# Designing a minibinder for a stress-response A/B barrel protein

The target is a bacterial protein containing a stress-response A/B barrel domain. Its binding site spans a face of its β-sheet, an edge strand and the loop that follows that strand.

Target sequence: MNYPIVISFRLIDRSASLERLVRDQAGRLGRHCVALAACCVTLEPAGRPRASSSLFHVRVDAKIADSSEAVQAHALDRDPYLATFSAFRVATNSLRLRAAS

The starting binder has 85 residues: MNIKDLFTKEQRKELYDYTEEWAKEKGYKLEGEPEFFVQPDSKGEKILAIATFRNKDGLLYIEGQPKSYDFKEVLEELKKAFEEE

Modelled complex:
């Protein structure tokens, strides 16, 4: 059974190519040993306090099936595609560590 | 990792209080509550301590590099990162 994938673009325009990448990465996340109930991804612009906003923040929330547990992962990059890859790499690592324990 | 899983209510309060005092000193009007996270970096080589908060212009992001998940180390590295701003 597939799990729902919810993608939120906050304060940025949707991009068909970026949304496809996010949906593909979120779909691949469930190939680990842990069954997922949902994957929620939020993309938004971000910045450091003293600099103009020029970065993209990607947050991945992977909810574990039959549990109240979730994995959260964050990444920041000038390139939203790199931020997406990085966030899912962190999420994947976190899910693998949970499966190994 | 969510700080609710890592730190006590009192430790979490110390992070919130520090951030709110820093924001007041710098003249930021925070919209909503700050969030804190501690996670590996994307290569799994380092630990990142992340603080996010919002103002009228959007999401702001501060990052420290603690050597461990210990609260004192996380707090000290976040304070250093805040002081650099």
């Amino acid at each position: 059974m597939n799990y729902p994938i919810v993608i939120s673009f906050r304060l940025i325009d949707r991009s068909a190519s970026l949304e496809r990448l996010v949906r593909d990465q979120a779909g691949r996340l469930g190939r680990h040993c842990v069954a997922l109930a949902a994957c929620c991804v939020t993309l938004e612009p971000a910045g450091r306090p003293r600099a103009s906003s020029s970065l993209f923040h990607v947050r991945v929330d992977a909810k574990i099936a039959d549990s109240s547990e979730a994995v959260q992962a964050h990444a920041l990059d000038r390139d939203p595609y790199l931020a997406t890859f990085s966030a899912f790499r962190v999420a994947t690592n976190s899910l693998r560590l949970r499966a190994a324990s | 990792m969510n700080i609710k899983d890592l730190f006590t209510k009192e430790q979490r309060k110390e992070l919130y209080d520090y951030t709110e005092e820093w924001a007041k000193e710098k003249g930021y009007k925070l919209e909503g509550e700050p969030e804190f996270f501690v996670q590996p970096d994307s290569k799994g080589e380092k630990i990142l301590a992340i603080a996010t908060f919002r103002n009228k212009d959007g999401l702001l992001y501060i990052e420290g590099q603690p050597k461990s998940y210990d609260f004192k180390e996380v707090l000290e590295e976040l304070k250093k990162a805040f002081e650099e701003e």

At the outset, binder L59 and Y61 form backbone hydrogen bonds with target G47, pairing the binder's strand 3 with that edge. Binder E35 and R54 form salt bridges with target R59 and E44, respectively, and binder W22 and Y28 rest against target P49.

All structures and outcomes here come from computation, not from experiment. Each mutant is built on, and compared with, the best design so far, called the baseline. Replacements are always in the binder.

## Strands 2 and 3

Would P66A help or hurt the interaction with the target?

Prediction: It would help. Neither proline nor alanine at this strand 3 position touches the target steadily, so contacts do not explain the gain. Proline lacks a backbone NH, and alanine may suit the strand better. P66A enters the baseline.

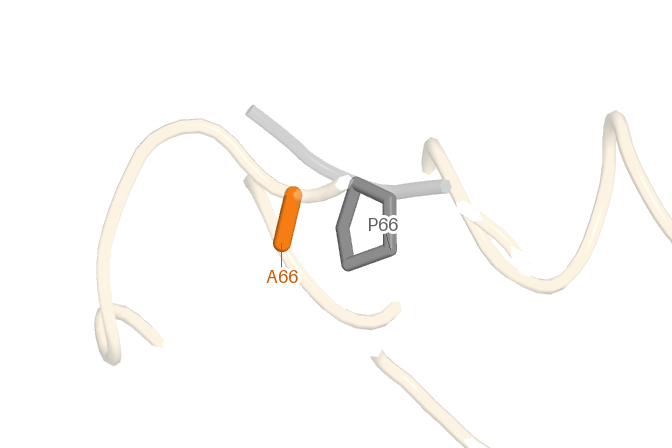
Binder replacement P66A, with the old side chain gray and the new one orange; target residues, blue in close-ups, are too distant to appear here. Only one of the repeated predictions is pictured each time, with dashes for its possible hydrogen bonds; the description keeps to bonds found in a majority of the models.

Does T52L damage binding to the target?

Prediction: It doesn't; binding improves. Threonine in strand 2 has no lasting target contact, whereas leucine packs against target H57. The longer, nonpolar side chain probably reaches a ring that threonine cannot. T52L is carried forward.

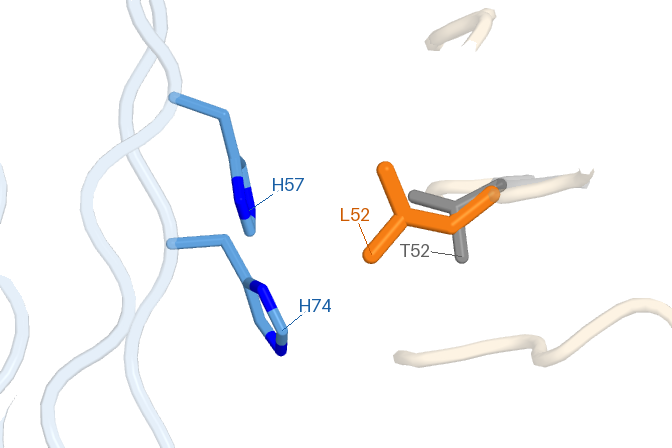
Binder replacement T52L beside target H57 and H74.

Would E63M make a stronger or weaker binder?

Prediction: Much weaker. Binder E63, in strand 3, only grazes target R48, yet with methionine the complex cannot be modelled with confidence. A negative charge near that arginine may matter more than the light contact suggests. E63 stays.

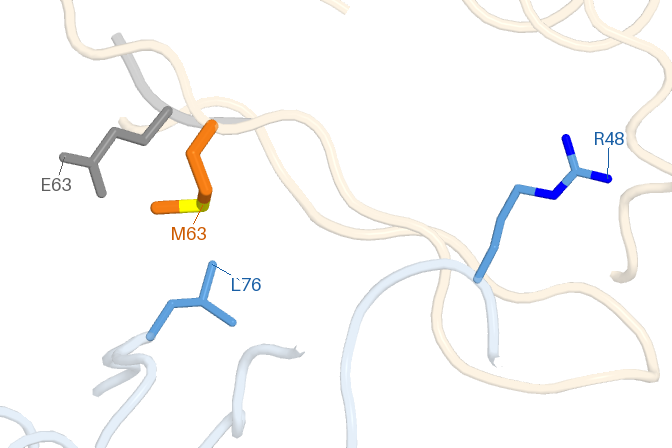
Binder replacement E63M with target R48 and L76.

## Helix 1, strand 1 and the N-terminus

What, does T19A do to binding?

Prediction: Decline, and a steep one. Neither side chain at this helix 1 position makes steady target contact. The binder nevertheless shifts: its W22 and Y28 lose contacts with target P49, and its E35 loses the salt bridge to target R59. The effect is presumably indirect, perhaps through the binder's internal packing. T19 stays.

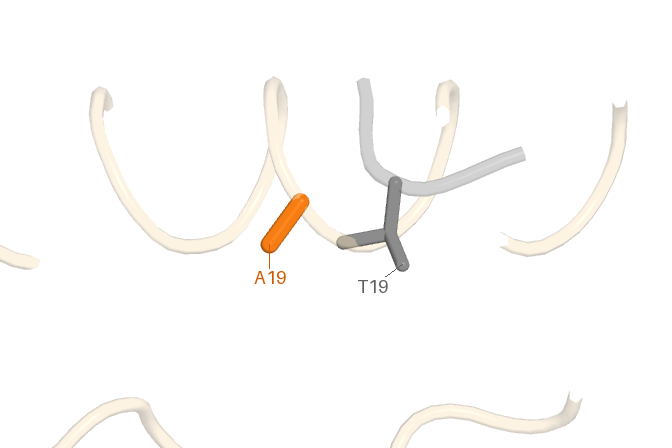
Binder replacement T19A, with no target residue near enough to draw.

Does the E35D/E63T mutant hold the target more tightly?

Prediction: Seemingly not; its grip loosens sharply. In strand 1, the shorter aspartate keeps the charge but loses the salt bridge to target R59. Threonine at 63 brushes target L76 instead of R48, and binder Q39 stops packing on target H74 and V90. Either replacement could be responsible, and neither is kept.

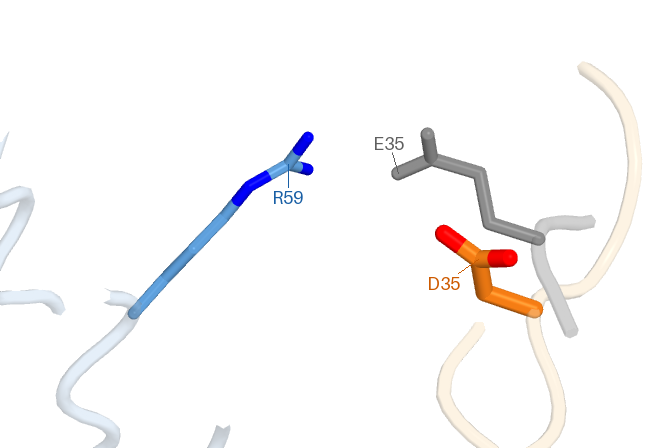
Binder replacement E35D opposite target R59.

Would the N2W/Q11E mutant lose grip on the target?

Prediction: No, its grip would tighten. Asparagine in the N-terminal loop scarcely reaches target Q72, while tryptophan lays its broad ring against target V71, Q72 and R98. Binder position 11, in helix 1, has no steady contact before or after.

The pose shifts, and binder D5 now engages a target helix, hydrogen bonding to S94, packing on L97 and forming a salt bridge with R98. In exchange, binder W22 and Y28 give up their hold on target P49. The contacts point toward tryptophan, although this mutant cannot separate the replacements. Both join the baseline.

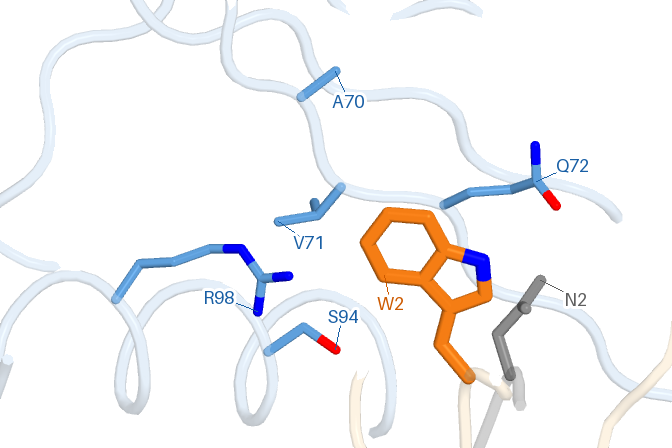
Binder replacement N2W among target A70, V71, Q72, S94 and R98, with the old binder overlaid on the new pose.

## Along the target's edge strand

Would L59V help or hurt the interaction?

Prediction: It would hurt badly. Binder L59 packs against target E44, A46 and H57. Valine keeps the backbone pairing with target G47 and extends it to P45, but packs only on E44, probably because it is too short. The binder shifts back toward target P49, and its W2 and D5 lose contacts with target V71, S94 and L97. L59 stays.

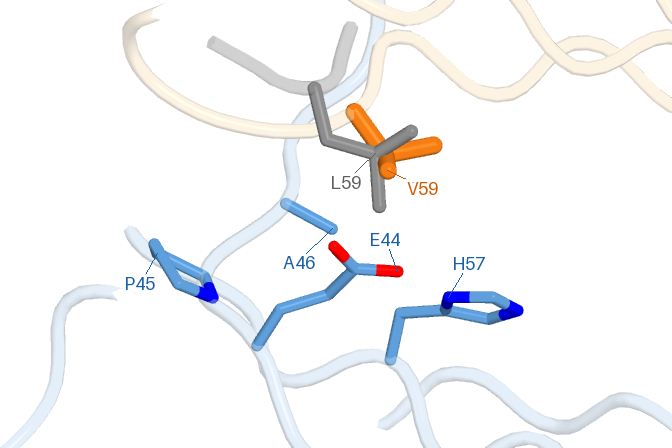
Binder replacement L59V with target E44, P45, A46 and H57.

Does Y61L damage binding?

Prediction: It does; binding suffers greatly. The tyrosine in strand 3 spreads across target A46, G47, R48, L55 and L76. Leucine preserves the backbone bond to target G47 but packs only on L76. The pose moves, and binder D5 loses target S94 and L97. This broad patch seems to need more surface than leucine offers, so Y61 stays.

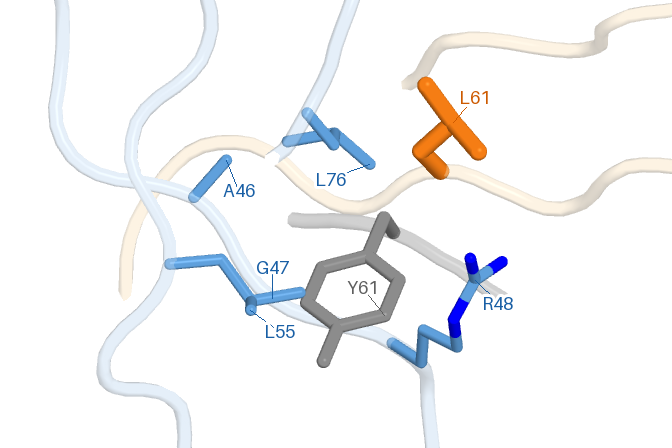
Binder replacement Y61L with target A46, G47, R48, L55 and L76.

Would F53Y/L60K make a stronger or weaker binder?

Prediction: Neither; it is comparable to the baseline. Before and after, binder position 53 in strand 2 just brushes target P49, and position 60 in strand 3 skims target G47, R48 and P49. Such marginal contact may be why an added hydroxyl and charge are tolerated. The pair is not adopted.

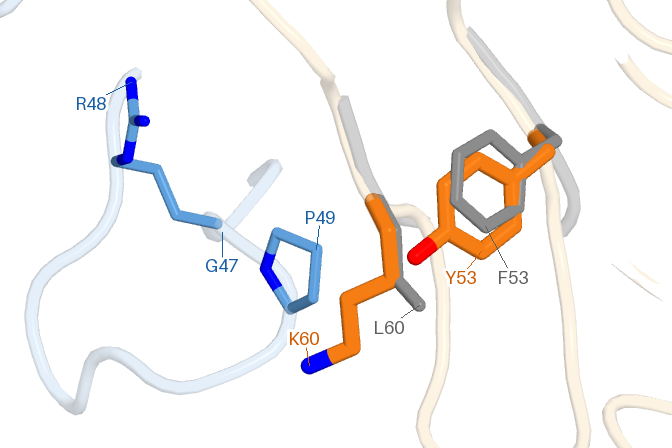
Binder replacements L60K and F53Y near target G47, R48 and P49.

## Across the target's sheet

How would you sum up the effect of W2K/F37L on binding?

Prediction: A large decline. Lysine gives up the tryptophan's packing and merely grazes target Q72. In strand 1, phenylalanine covers target H74, A75 and L76, while leucine reaches only H74. Binder D5 also lets go of the target helix. Lost aromatic surface is a plausible cause, but the blame cannot be divided. Both replacements are dropped.

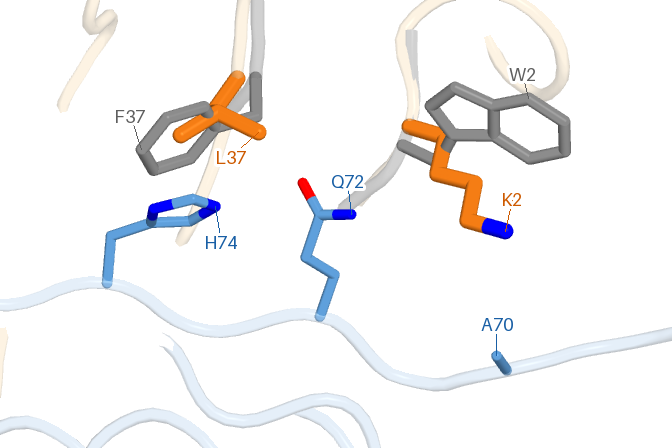
Binder replacements W2K and F37L near target A70, Q72 and H74, with the old binder overlaid on the new pose.

Does the L59K mutant hold the target more tightly?

Prediction: Seemingly not; its grip is far looser. Lysine keeps the backbone pairing, packs on target E44 and A46, and adds a salt bridge to E44 and a hydrogen bond to H57. However, packing on target H57 disappears, as do contacts made by binder W2 and D5. Together with valine, this suggests that leucine's nonpolar fit is worth more than added polar bonds. L59 stays.

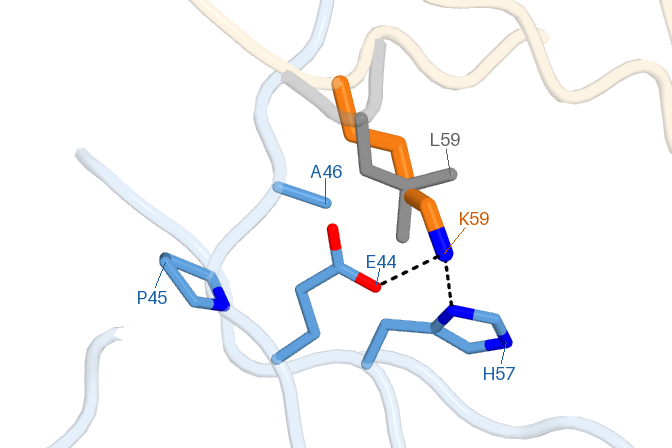
Binder replacement L59K with target E44, P45, A46 and H57.

Would the R54N/E63A mutant lose grip on the target?

Prediction: Yes, severely, and no reliable pose emerges. In the baseline, binder R54 in strand 2 bridges to target E44, despite lying near the like-charged target R10. Binder E63 now forms a full salt bridge with target R48. Neutral replacements can make neither bridge, though their separate costs are unknown. The baseline stands.

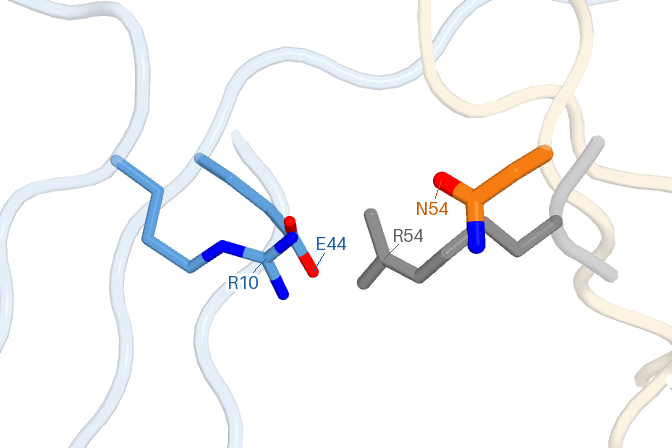
Binder replacement R54N near target R10 and E44.

## Loops and charged pairs

Would Y28E help or hurt the interaction?

Prediction: Neither, really. In the baseline pose, this loop tyrosine only brushes target P49 and R50, so there is probably little to lose. Glutamate makes no steady contact, even with that arginine nearby. It is not adopted.

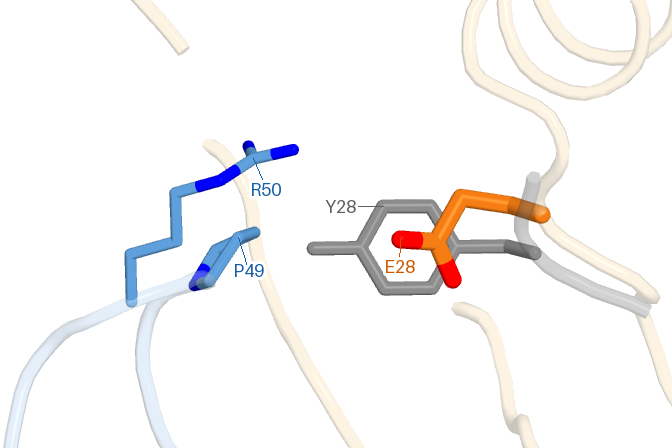
Binder replacement Y28E near target P49 and R50.

Does Y28F/E35Q damage binding?

Prediction: It does; binding suffers heavily. Phenylalanine packs on target P49, but glutamine loses both the salt bridge to target R59 and the packing on target H74. Binder W2 and D5 also shed contacts. Since position 28 tolerates glutamate, the missing charge at 35 is the likelier cause, though it is not isolated. Neither replacement is kept.

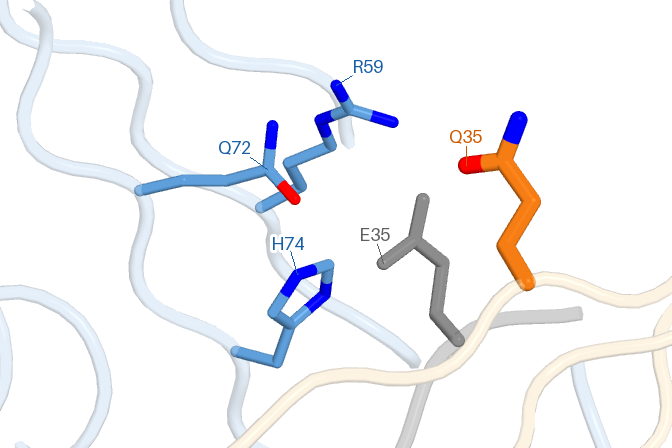
Binder replacement E35Q with target R59, Q72 and H74.

Would L59I/E63K make a stronger or weaker binder?

Prediction: Far weaker, with no dependable pose. Isoleucine branches close to the backbone and may not reproduce leucine's fit against target E44, A46 and H57. Lysine puts a positive charge where glutamate pairs with target R48. Either could disrupt the interface, and the baseline is unchanged.

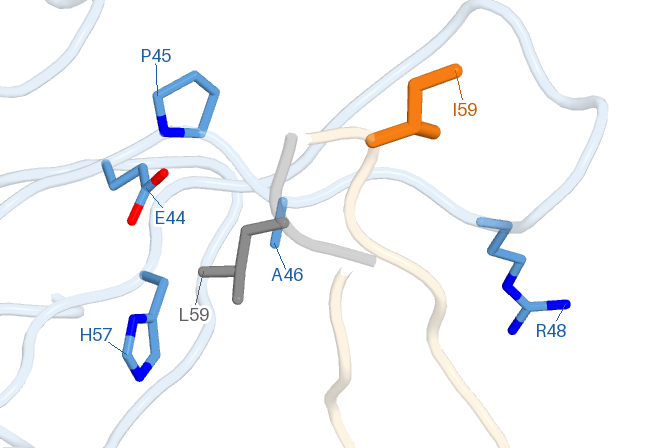
Binder replacement L59I near target E44, P45, A46, R48 and H57, with the mutant overlaid on the earlier pose.

What, does W2S do to binding?

Prediction: Decline. Serine keeps none of the tryptophan's packing on target V71, Q72 and R98. The pose shifts, binder D5 leaves the target helix, and binder W22 and Y28 return to target P49. Because binder E11 is still present, this mutant isolates position 2 and suggests that the large ring helps hold D5 in place. W2 stays.

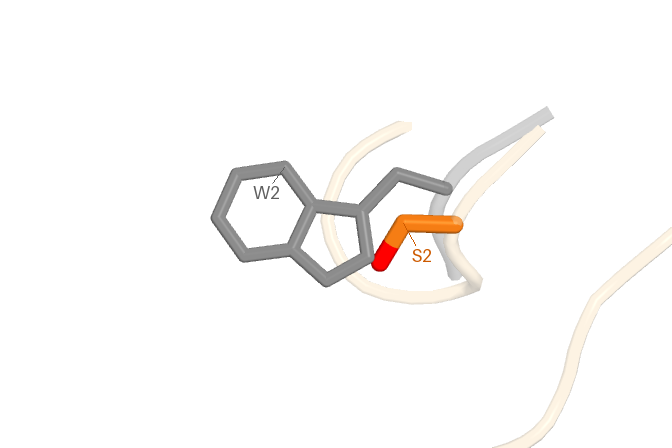
Binder replacement W2S, with the old binder overlaid on the new pose and no target residue near enough to draw.

Does the E35A/E85M mutant hold the target more tightly?

Prediction: Seemingly not; its grip weakens greatly. Alanine loses the contacts with target R59 and H74. At the binder's C-terminus, methionine packs on target P49 as glutamate does and adds a backbone hydrogen bond to target R50. The lost salt bridge is the more likely cause, although the replacements come together. Neither is kept.

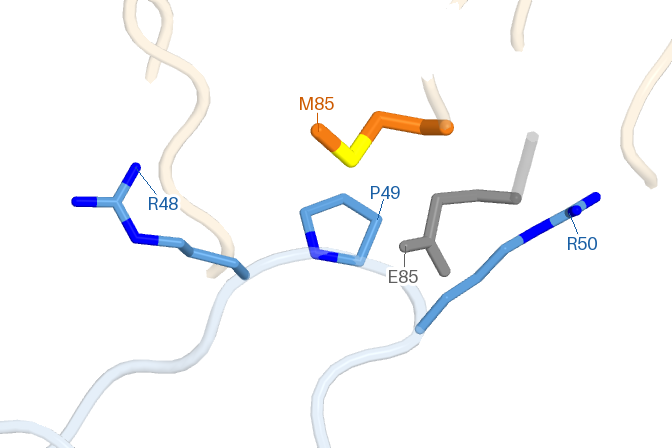
Binder replacement E85M with target R48, P49 and R50.

## The whole interface

The best design carries N2W/Q11E/T52L/P66A. It is predicted to bind far better than the starting design, and its interface is modelled with confidence.

Final sequence: MWIKDLFTKEERKELYDYTEEWAKEKGYKLEGEPEFFVQPDSKGEKILAIALFRNKDGLLYIEGQAKSYDFKEVLEELKKAFEEE

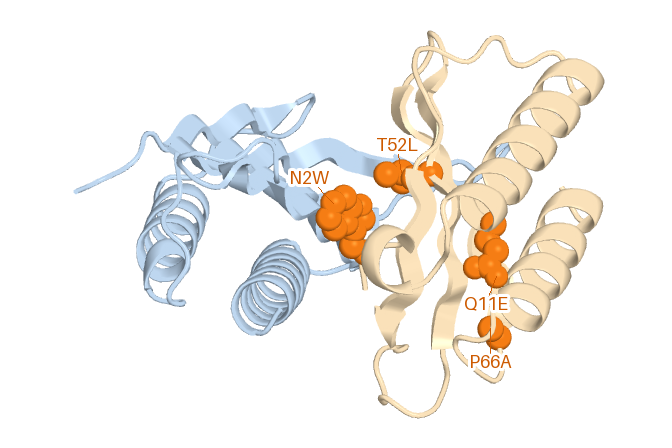
The final complex, with the target pale blue, the binder pale orange and side chains that differ from the start shown as orange spheres.

The predictions favor a binder strand paired with target G47 and backed by well-fitted side chains: leucine at 59 against target E44, A46 and H57, and tyrosine at 61 reaching target L55 and L76. Leucine at 52 adds packing on target H57, and phenylalanine at 37 covers target H74 to L76. At the N-terminus, they favor tryptophan at 2, with D5 engaging target S94, L97 and R98.

They also favor keeping binder E35 opposite target R59, binder E63 opposite target R48 and binder R54 opposite target E44. The evidence for E35, R54 and F37 comes only from paired replacements. Away from the target, alanine is favored over proline at 66, and threonine over alanine at 19.

The changes to avoid, by these predictions, are shrinking the aromatic anchors, putting a shorter or charged residue at 59, and shortening, neutralizing or reversing the salt-bridge partners. Binder positions 28, 53 and 60 appear more forgiving. Extra contact with target P49 is not predicted to make up for losing the N-terminal hold on the target helix.